# Antibody substitutions against a Peptidase M15C domain-containing protein

The target was a Peptidase M15C domain-containing protein: MTETLGQKQRRFTRMIGLLIEYAYQNGYELTFGDAYRDPRVHGQVGEKKSYSSAGSLHKQRLAVDFNLFRDGRYLTQTEDHRLLGEYWESLGGAWGGRFNDGNHYSLEHDGRR

The starting antibody Fv, numbered sequentially along each chain: VH: QVQLQQSGPRLVRPSQTLSLTCAISGDSKYSSLDPQSWIRQSPSRGLEWLGRTILADPEINDYAVSVKSRITVNPDTSRNQFTLQLNSVTPEDTALYYCARLAFERTENSSMAFAYWGQGTLVTVSS VL: QSALTQPASVSGSPGQSITISCTGTSSDIGSDDYINWYQQHPDKAPKVLLYEINNLNSGVSSRFSGSKSGNTASLTISGLQAEDQADYHCSSFDSSSGYVFGGGTKLTVL

This is the structural model for those sequences.
């Protein structure tokens, strides 16, 4: 793989578009949680200045959190995200359900998810 | 029900390009969003996933490392089809080739399992 | 070279139970809940038996069951019948490697 970070970030964004469409096709609705976590607030990759972890992929535009809804109800459990998580993984993404963070959708980068 | 119908030549000479087509039909709502894959089977390697396309966005196609330098999977959304092209074949590429896709249903048990398979095409690479 | 290791063959007599293993690594079997099993009769495409370790696909007998321990998944067939004679394949998913399969196991019912 010779994909640059910028190419990976743009591919991530394309995949988010597919995930959103898939969610609505399956009767879900979404709102954004955190997407980009600004290093001026959270520290650069490897630093921790606020609530984001030092190695957070949110700092590199490679992760997003989604709030999940169905029939007007907010779904809060990791397992509620499984259909979308499986779809995300089928696109080559990393779904946070494997580490009990079910609203987290990312692309693996340098061993981080 | 979704049906996958394969077509393409069954004999290919070494160094040539193997080309197969898979046509998708049936009651699928959003086949353009679902990953569409090629899988081959040989006695020495068993089942081997080769790659996949997303008809709606082939920019995010992905391929197995073992064939990545030689493979292209091309969607044809106007015909609801996708093709496999494998370049520079050798006799080791002789295999039974399948197109296949995952089952993604909101009201069904979801999984990363290939629930839909084409009929299979035995491709022989020989002089 | 399959990514997951299965025994090449197993055999059993009608009425017996048998187990087929599928061994991988911490990056596939060890960390993945998407371990599936396929049955394949001669000249047929594979058919899903189990998905996500131990869930029966529609129409599959409860004589089939699955489990996982560490980096090894297992398929167990109880009450063997002649129709169970087939090839059996395990699979896993790895977000960096894609879909990976075992080499397959030929089950002979004696």
């Amino acid at each position: 793989m010779t994909e640059t970070l910028g190419q990976k970030q743009r591919r991530f964004t394309r995949m988010i578009g597919l995930l959103i469409e898939y969610a609505y096709q399956n009767g879900y609705e979404l709102t954004f949680g955190d997407a980009y976590r600004d290093p001026r607030v959270h520290g650069q990759v490897g630093e921790k200045k606020s609530y984001s972890s030092a190695g957070s992929l949110h700092k590199q535009r490679l992760a997003v959190d989604f709030n999940l809804f169905r029939d007007g109800r907010y779904l809060t459990q990791t397992e509620d995200h499984r259909l979308l998580g499986e779809y995300w993984e089928s696109l080559g993404g990393a779904w946070g359900g494997r580490f009990n963070d079910g609203n987290h959708y990312s692309l693996e980068h340098d061993g981080r998810r | 029900q979704v049906q996958l119908q394969q077509s393409g030549p069954r004999l290919v000479r070494p160094s040539q390009t193997l080309s197969l087509t898979c046509a998708i039909s049936g009651d699928s709502k959003y086949s353009s969003l679902d990953p569409q894959s090629w899988i081959r089977q040989s006695p020495s390697r068993g089942l081997e996933w080769l790659g996949r396309t997303i008809l709606a966005d082939p920019e995010i196609n992905d391929y197995a490392v073992s064939v990545k330098s030689r493979i292209t999977v091309n969607p044809d959304t106007s015909r609801n089809q996708f093709t496999l092209q494998l370049n520079s074949v050798t006799p080791e590429d002789t295999a039974l080739y399948y197109c296949a896709r995952l089952a993604f249903e909101r009201t069904e048990n979801s999984s990363m399992a290939f629930a839909y398979w084409g009929q299979g095409t035995l491709v022989t690479v020989s002089s | 070279q399959s990514a997951l290791t299965q025994p090449a063959s197993v055999s059993g007599s009608p009425g017996q139970s048998i187990t087929i293993s599928c061994t991988g690594t911490s990056s596939d079997i060890g960390s993945d809940d998407y371990i599936n099993w396929y049955q394949q009769h001669p000249d047929k495409a594979p058919k899903v038996l189990l998905y996500e370790i131990n869930n029966l696909n529609s129409g599959v007998s409860s004589r089939f069951s699955g489990s996982k321990s560490g980096n090894t998944a297992s398929l167990t067939i109880s009450g063997l019948q002649a129709e169970d004679q087939a090839d059996y394949h395990c699979s896993s998913f790895d977000s960096s490697s894609g879909y990976v399969f075992g080499g397959g196991t030929k089950l002979t019912v004696l």

All complexes were modeled, and all binding outcomes were predicted from them rather than measured.

## 1. Heavy Asp34

The first trial changed heavy aspartate 34 to leucine in CDR-H1, where the aspartate grazed target Tyr22. The predicted effect was positive, and this variant became the reference, the design to beat. Leu34 packed against target Tyr87, and light Asp33 gained a salt bridge to target Arg98. A nonpolar side chain probably suited this aromatic patch better than a carboxylate, which is costly to remove from water.

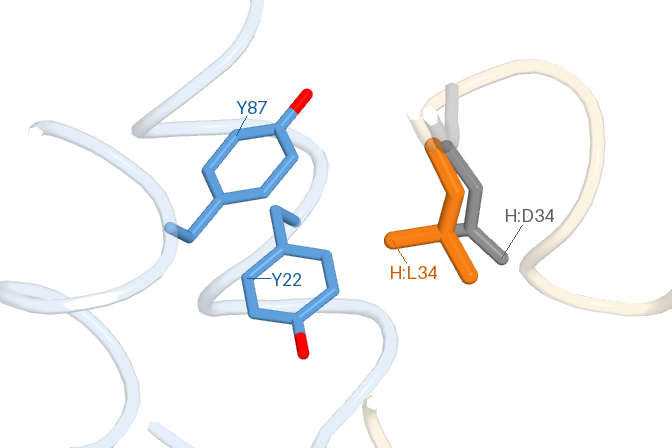
Heavy aspartate 34 (gray) to leucine (orange), with target Tyr22 and Tyr87 (blue). Throughout, dashed lines are the polar contacts of just the one model drawn; a bond that most other predictions lack is treated as absent in the text.

## 2. Heavy Glu59

In CDR-H2, heavy glutamate 59 to glycine removed a side chain resting on target Arg14. Predicted affinity was lower. Gly59 hardly reached the arginine, and although the heavy Pro58 backbone gained a hydrogen bond to it, heavy Asp57 lost its salt bridge there. Losing negative charge and loosening the loop may both have contributed.

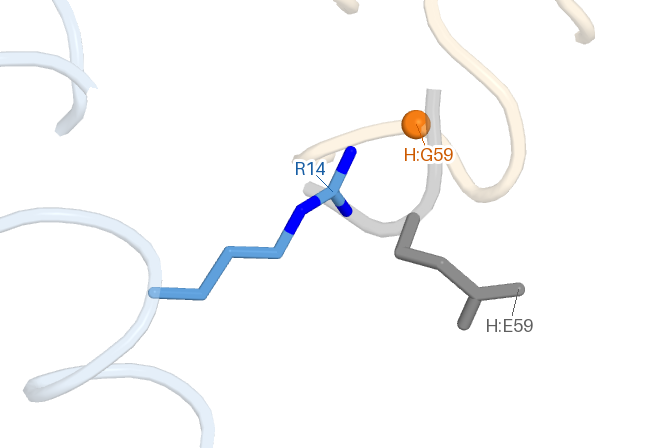
Heavy glutamate 59 to glycine, with target Arg14.

## 3. Heavy Pro35 and Ser110

This trial paired heavy proline 35 to tyrosine with heavy serine 110 to asparagine. The proline lay against target Ser90, while the serine, in CDR-H3, brushed target Arg82 and Glu86. The pair was predicted to be strongly deleterious. Tyr35 contacted target Ser90 and Leu91, Asn110 had no stable partner, and heavy Arg52, Ile54 and Asp57 each lost a contact. The bulky ring may have crowded CDR-H2, though its effect was not isolated.

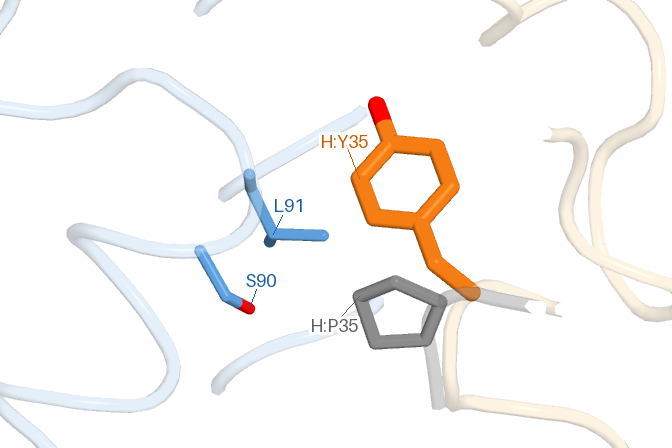
Heavy proline 35 to tyrosine, with target Ser90 and Leu91.

## 4. Heavy Pro35 and light Asp33

Heavy proline 35 to histidine, beside target Ser90, came with light aspartate 33 to tyrosine, at the CDR-L1 salt bridge to target Arg98. Predicted affinity was much lower. The variant could not be placed reliably, leaving its contacts unknown. Either added bulk or lost charge could have been responsible.

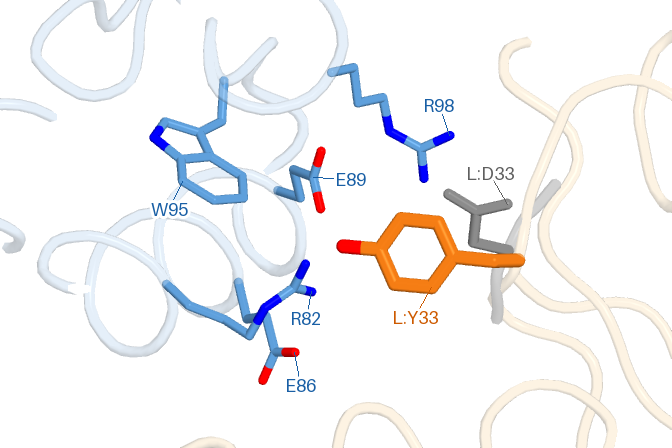
Light aspartate 33 to tyrosine, overlaid on the reference pose, with target Glu86, Glu89 and Arg98.

## 5. Heavy Phe104 and Arg106

Two CDR-H3 substitutions came together: heavy phenylalanine 104 to aspartate and heavy arginine 106 to tyrosine. The phenylalanine rested on target Glu86, Tyr87 and Ser90, and the arginine sat near target Arg70. The predicted effect was strongly negative. No dependable pose emerged, so repulsion between Asp104 and target Glu86 remained only a possibility.

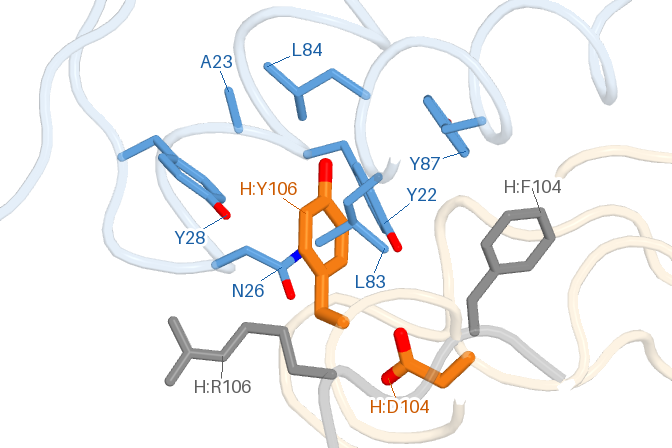
Heavy phenylalanine 104 to aspartate and arginine 106 to tyrosine, overlaid on the reference pose, with target Tyr22, Asn26, Leu83 and Tyr87.

## 6. Heavy Asp57 and Ser110

Heavy aspartate 57 to serine accompanied heavy serine 110 to threonine. The aspartate formed a salt bridge with target Arg14 and touched target Leu18, while Ser110 made only glancing contacts. Predicted affinity came out lower. Ser57 kept the leucine contact and hydrogen-bonded to the arginine, and Thr110 skimmed target Glu86. A neutral hydrogen bond may have been a poor replacement, even though heavy Glu59 took over the salt bridge.

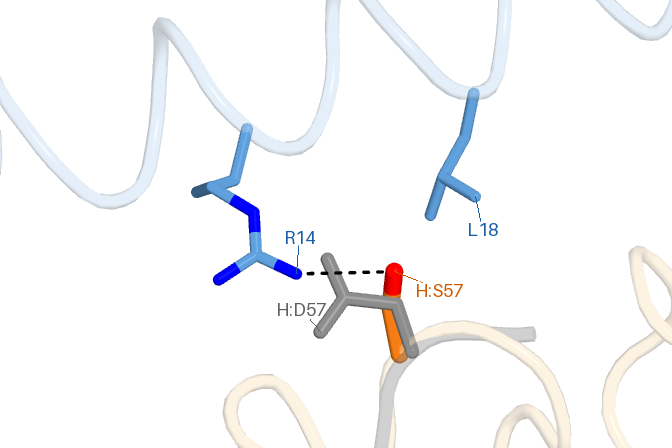
Heavy aspartate 57 to serine, with target Arg14 and Leu18.

## 7. Heavy Arg52 and Met112

Next came heavy arginine 52 to glutamine and heavy methionine 112 to tyrosine. The arginine packed against target Leu91 and hydrogen-bonded to its backbone, and the methionine touched target Ser90. The combination was predicted to be deleterious. Both new residues hydrogen-bonded to the target Ser90 backbone, and Tyr112 also to target Glu89. These bonds perhaps failed to offset the lost hold on target Leu91.

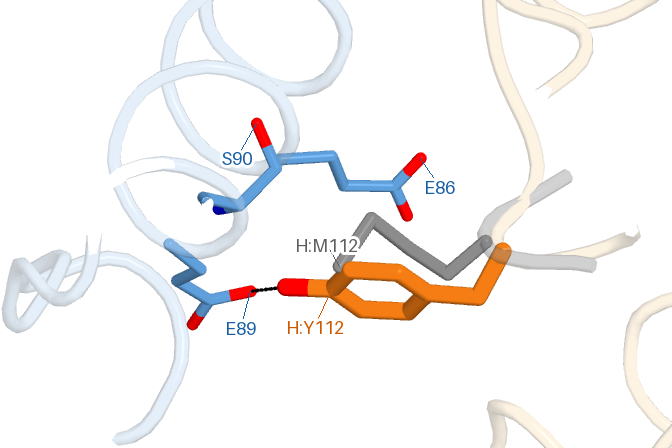
Heavy methionine 112 to tyrosine, with target Glu86, Glu89 and Ser90.

## 8. Heavy Phe104 and light Asn57

Heavy phenylalanine 104 to valine removed the ring lying on target Glu86, Tyr87 and Ser90, while light asparagine 57 to alanine changed a CDR-L2 residue without lasting contacts. The pair was predicted to be neutral and was not kept. Val104 only grazed the target, Ala57 stayed unengaged, and heavy Ile60 reached target Arg11. The ring's packing appeared dispensable.

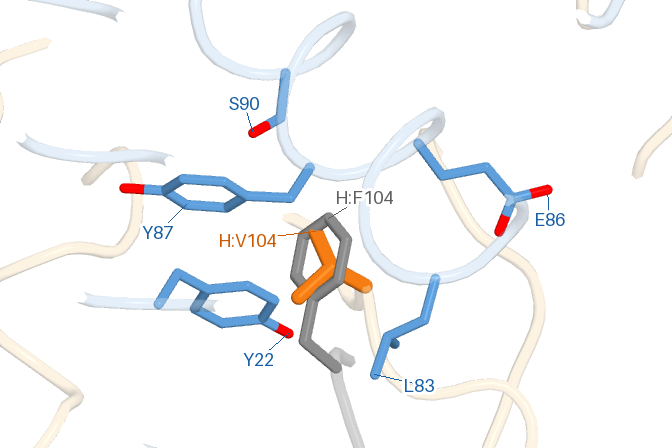
Heavy phenylalanine 104 to valine, with target Tyr22, Leu83, Glu86, Tyr87 and Ser90.

## 9. Heavy Phe104

Heavy phenylalanine 104 to isoleucine altered the same ring contacts on its own. Predicted affinity was about unchanged, so the reference stood. Ile104 packed against target Tyr87, with a hydrogen bond from its backbone to target Tyr22. A smaller hydrophobic residue seemed sufficient here.

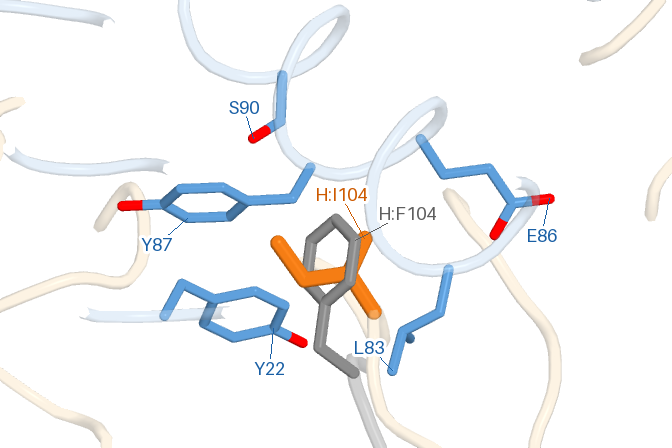
Heavy phenylalanine 104 to isoleucine, with target Tyr22, Glu86, Tyr87 and Ser90.

## 10. Heavy Asp57 and Arg106

This trial combined heavy aspartate 57 to valine, at target Arg14 and Leu18, with heavy arginine 106 to glutamine, near the like-charged target Arg70. The predicted effect was negative and large. Val57 touched both its neighbors without a salt bridge, and Gln106 hydrogen-bonded to target Asn26 and touched target Leu83. Heavy Glu59 again paired with target Arg14, while heavy Ile60 left target Leu18. As in trial 6, losing the aspartate was a plausible but unproven cause.

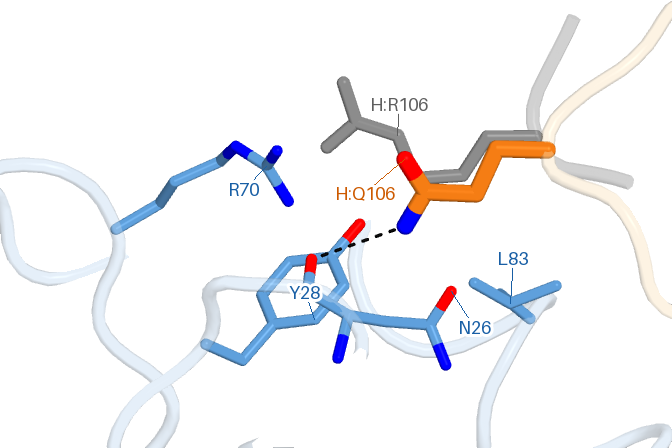
Heavy arginine 106 to glutamine, with target Asn26, Tyr28, Arg70 and Leu83.

## 11. Heavy Thr107 and Ser110

In CDR-H3, heavy threonine 107 to asparagine joined heavy serine 110 to isoleucine. The threonine had no persistent contact, and the serine brushed target Arg82 and Glu86. Predicted affinity was higher, and both substitutions entered the reference. Neither new residue consistently touched the target, so the contacts did not explain the gain.

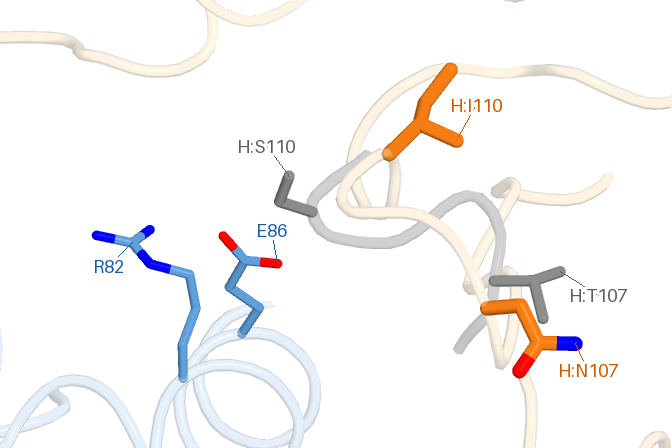
Heavy threonine 107 to asparagine and serine 110 to isoleucine, with target Arg82 and Glu86.

## 12. Heavy Ala56

Heavy alanine 56 to arginine enlarged a CDR-H2 residue that just reached target Leu18. It was predicted to be strongly deleterious. The antibody adopted a different pose, with Arg56 against target Tyr51 and near target Arg37. A long cation probably fitted poorly in a loop originally facing target Arg14 and Leu18.

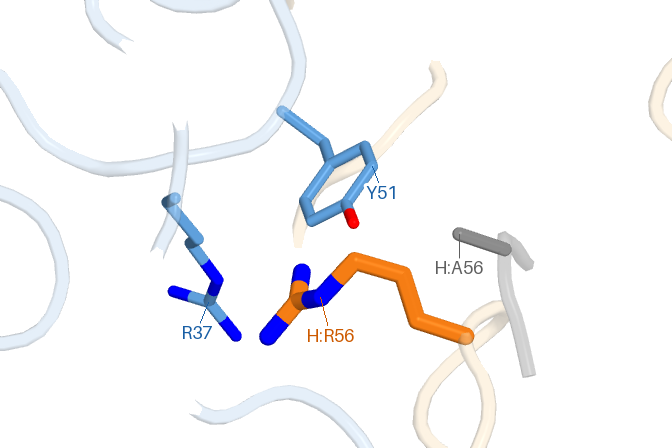
Heavy alanine 56 to arginine, with the earlier binder overlaid on the new pose beside target Arg37 and Tyr51.

## 13. Heavy Leu33 and Phe104

Heavy leucine 33 to tyrosine was tried with heavy phenylalanine 104 to tyrosine. The leucine lay on target Glu21 and Tyr22, its backbone hydrogen-bonded to target Tyr87, and the phenylalanine touched target Glu86, Tyr87 and Ser90. Predicted affinity was far lower. Tyr33 kept the backbone bond but traded target Tyr22 for Leu18, while Tyr104 left target Glu86 and hydrogen-bonded to target Ser90. Either larger, more polar side chain may have fitted badly.

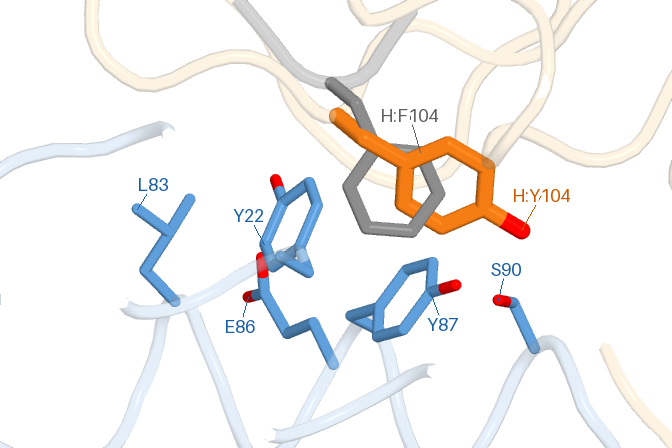
Heavy phenylalanine 104 to tyrosine, with target Tyr22, Glu86, Tyr87 and Ser90.

## 14. Heavy Leu33 and Leu34

Heavy leucine 33 to valine and heavy leucine 34 to threonine shortened neighbors that together covered target Glu21, Tyr22 and Tyr87. The predicted effect was strongly negative. Val33 retained its contacts and added target Leu18, but Thr34 lost hold of both tyrosines, and heavy Ile60 left target Met15. Together with trial 1, this suggested that nonpolar packing at position 34 mattered.

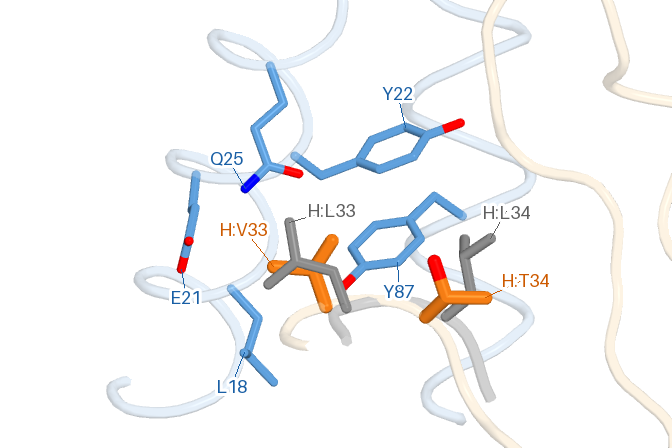
Heavy leucine 33 to valine and leucine 34 to threonine, with target Leu18, Glu21, Tyr22 and Tyr87.

## 15. Heavy Glu59

Heavy glutamate 59 to glycine was applied to the current reference, where the glutamate still leaned on target Arg14. Predicted affinity was much lower. Gly59 scarcely touched the arginine and heavy Pro58 moved against it, while heavy Asp57 lost both its salt bridge and its contact with target Leu18. Glu59 probably helped hold this loop in position.

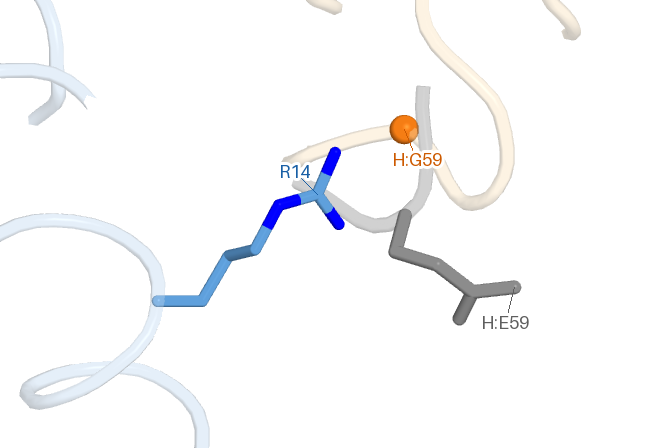
Heavy glutamate 59 to glycine, beside target Arg14.

## 16. Light Asn55 and Phe93

Light asparagine 55 to lysine, in CDR-L2, accompanied light phenylalanine 93 to arginine, in CDR-L3. The asparagine had no regular partner, and the phenylalanine grazed target Glu89. The pair was predicted to be beneficial and was kept. Lys55 made no lasting contact, and Arg93 sat near target Arg98, a like charge, so neither directly explained the gain. However, heavy Met112 gained packing against target Glu89, and light Tyr34 lost its packing there but gained a hydrogen bond to target Glu86. Added positive charge may have suited these glutamates.

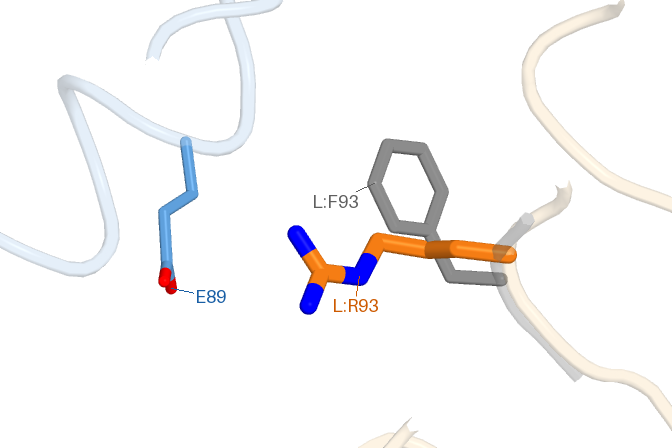
Light phenylalanine 93 to arginine, with target Glu89.

## The resulting design

The best design came from trial 16: VH: QVQLQQSGPRLVRPSQTLSLTCAISGDSKYSSLLPQSWIRQSPSRGLEWLGRTILADPEINDYAVSVKSRITVNPDTSRNQFTLQLNSVTPEDTALYYCARLAFERNENISMAFAYWGQGTLVTVSS VL: QSALTQPASVSGSPGQSITISCTGTSSDIGSDDYINWYQQHPDKAPKVLLYEINKLNSGVSSRFSGSKSGNTASLTISGLQAEDQADYHCSSRDSSSGYVFGGGTKLTVL

It carried heavy Leu34, Asn107 and Ile110 with light Lys55 and Arg93. Its interface was modeled confidently, and its predicted affinity was much higher than at the start.

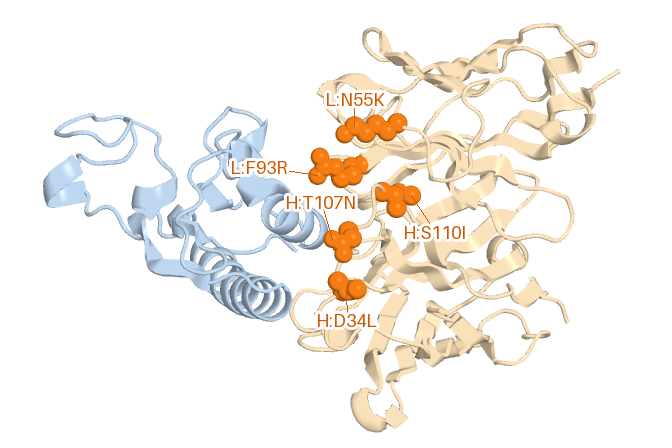
The final complex, with the target pale blue, the binder pale orange and the substituted side chains as orange spheres.

## What the predictions favored

The predictions favored leucines at heavy 33 and 34, against the target's Tyr22 and Tyr87 patch, and acidic heavy Asp57 and Glu59 facing target Arg14. Single substitutions supported positions 34 and 59 directly. Paired trials suggested retaining heavy Pro35, Arg52 and Met112 around target Ser90 and Leu91. Heavy 104 accepted phenylalanine, isoleucine or valine. In the final model, light Asp33 and Glu52 formed salt bridges to target Arg98 and Arg82, respectively, and light Tyr34 supplied hydrogen bonds. Peripheral positions also deserved attention, since two favorable pairs made little direct contact.

The predictions disfavored glycine at heavy 59 and arginine at heavy 56. They also disfavored combinations that put aromatic rings at heavy 33 or 35, introduced polar groups at heavy 34 or 104, or removed the charge at heavy 57.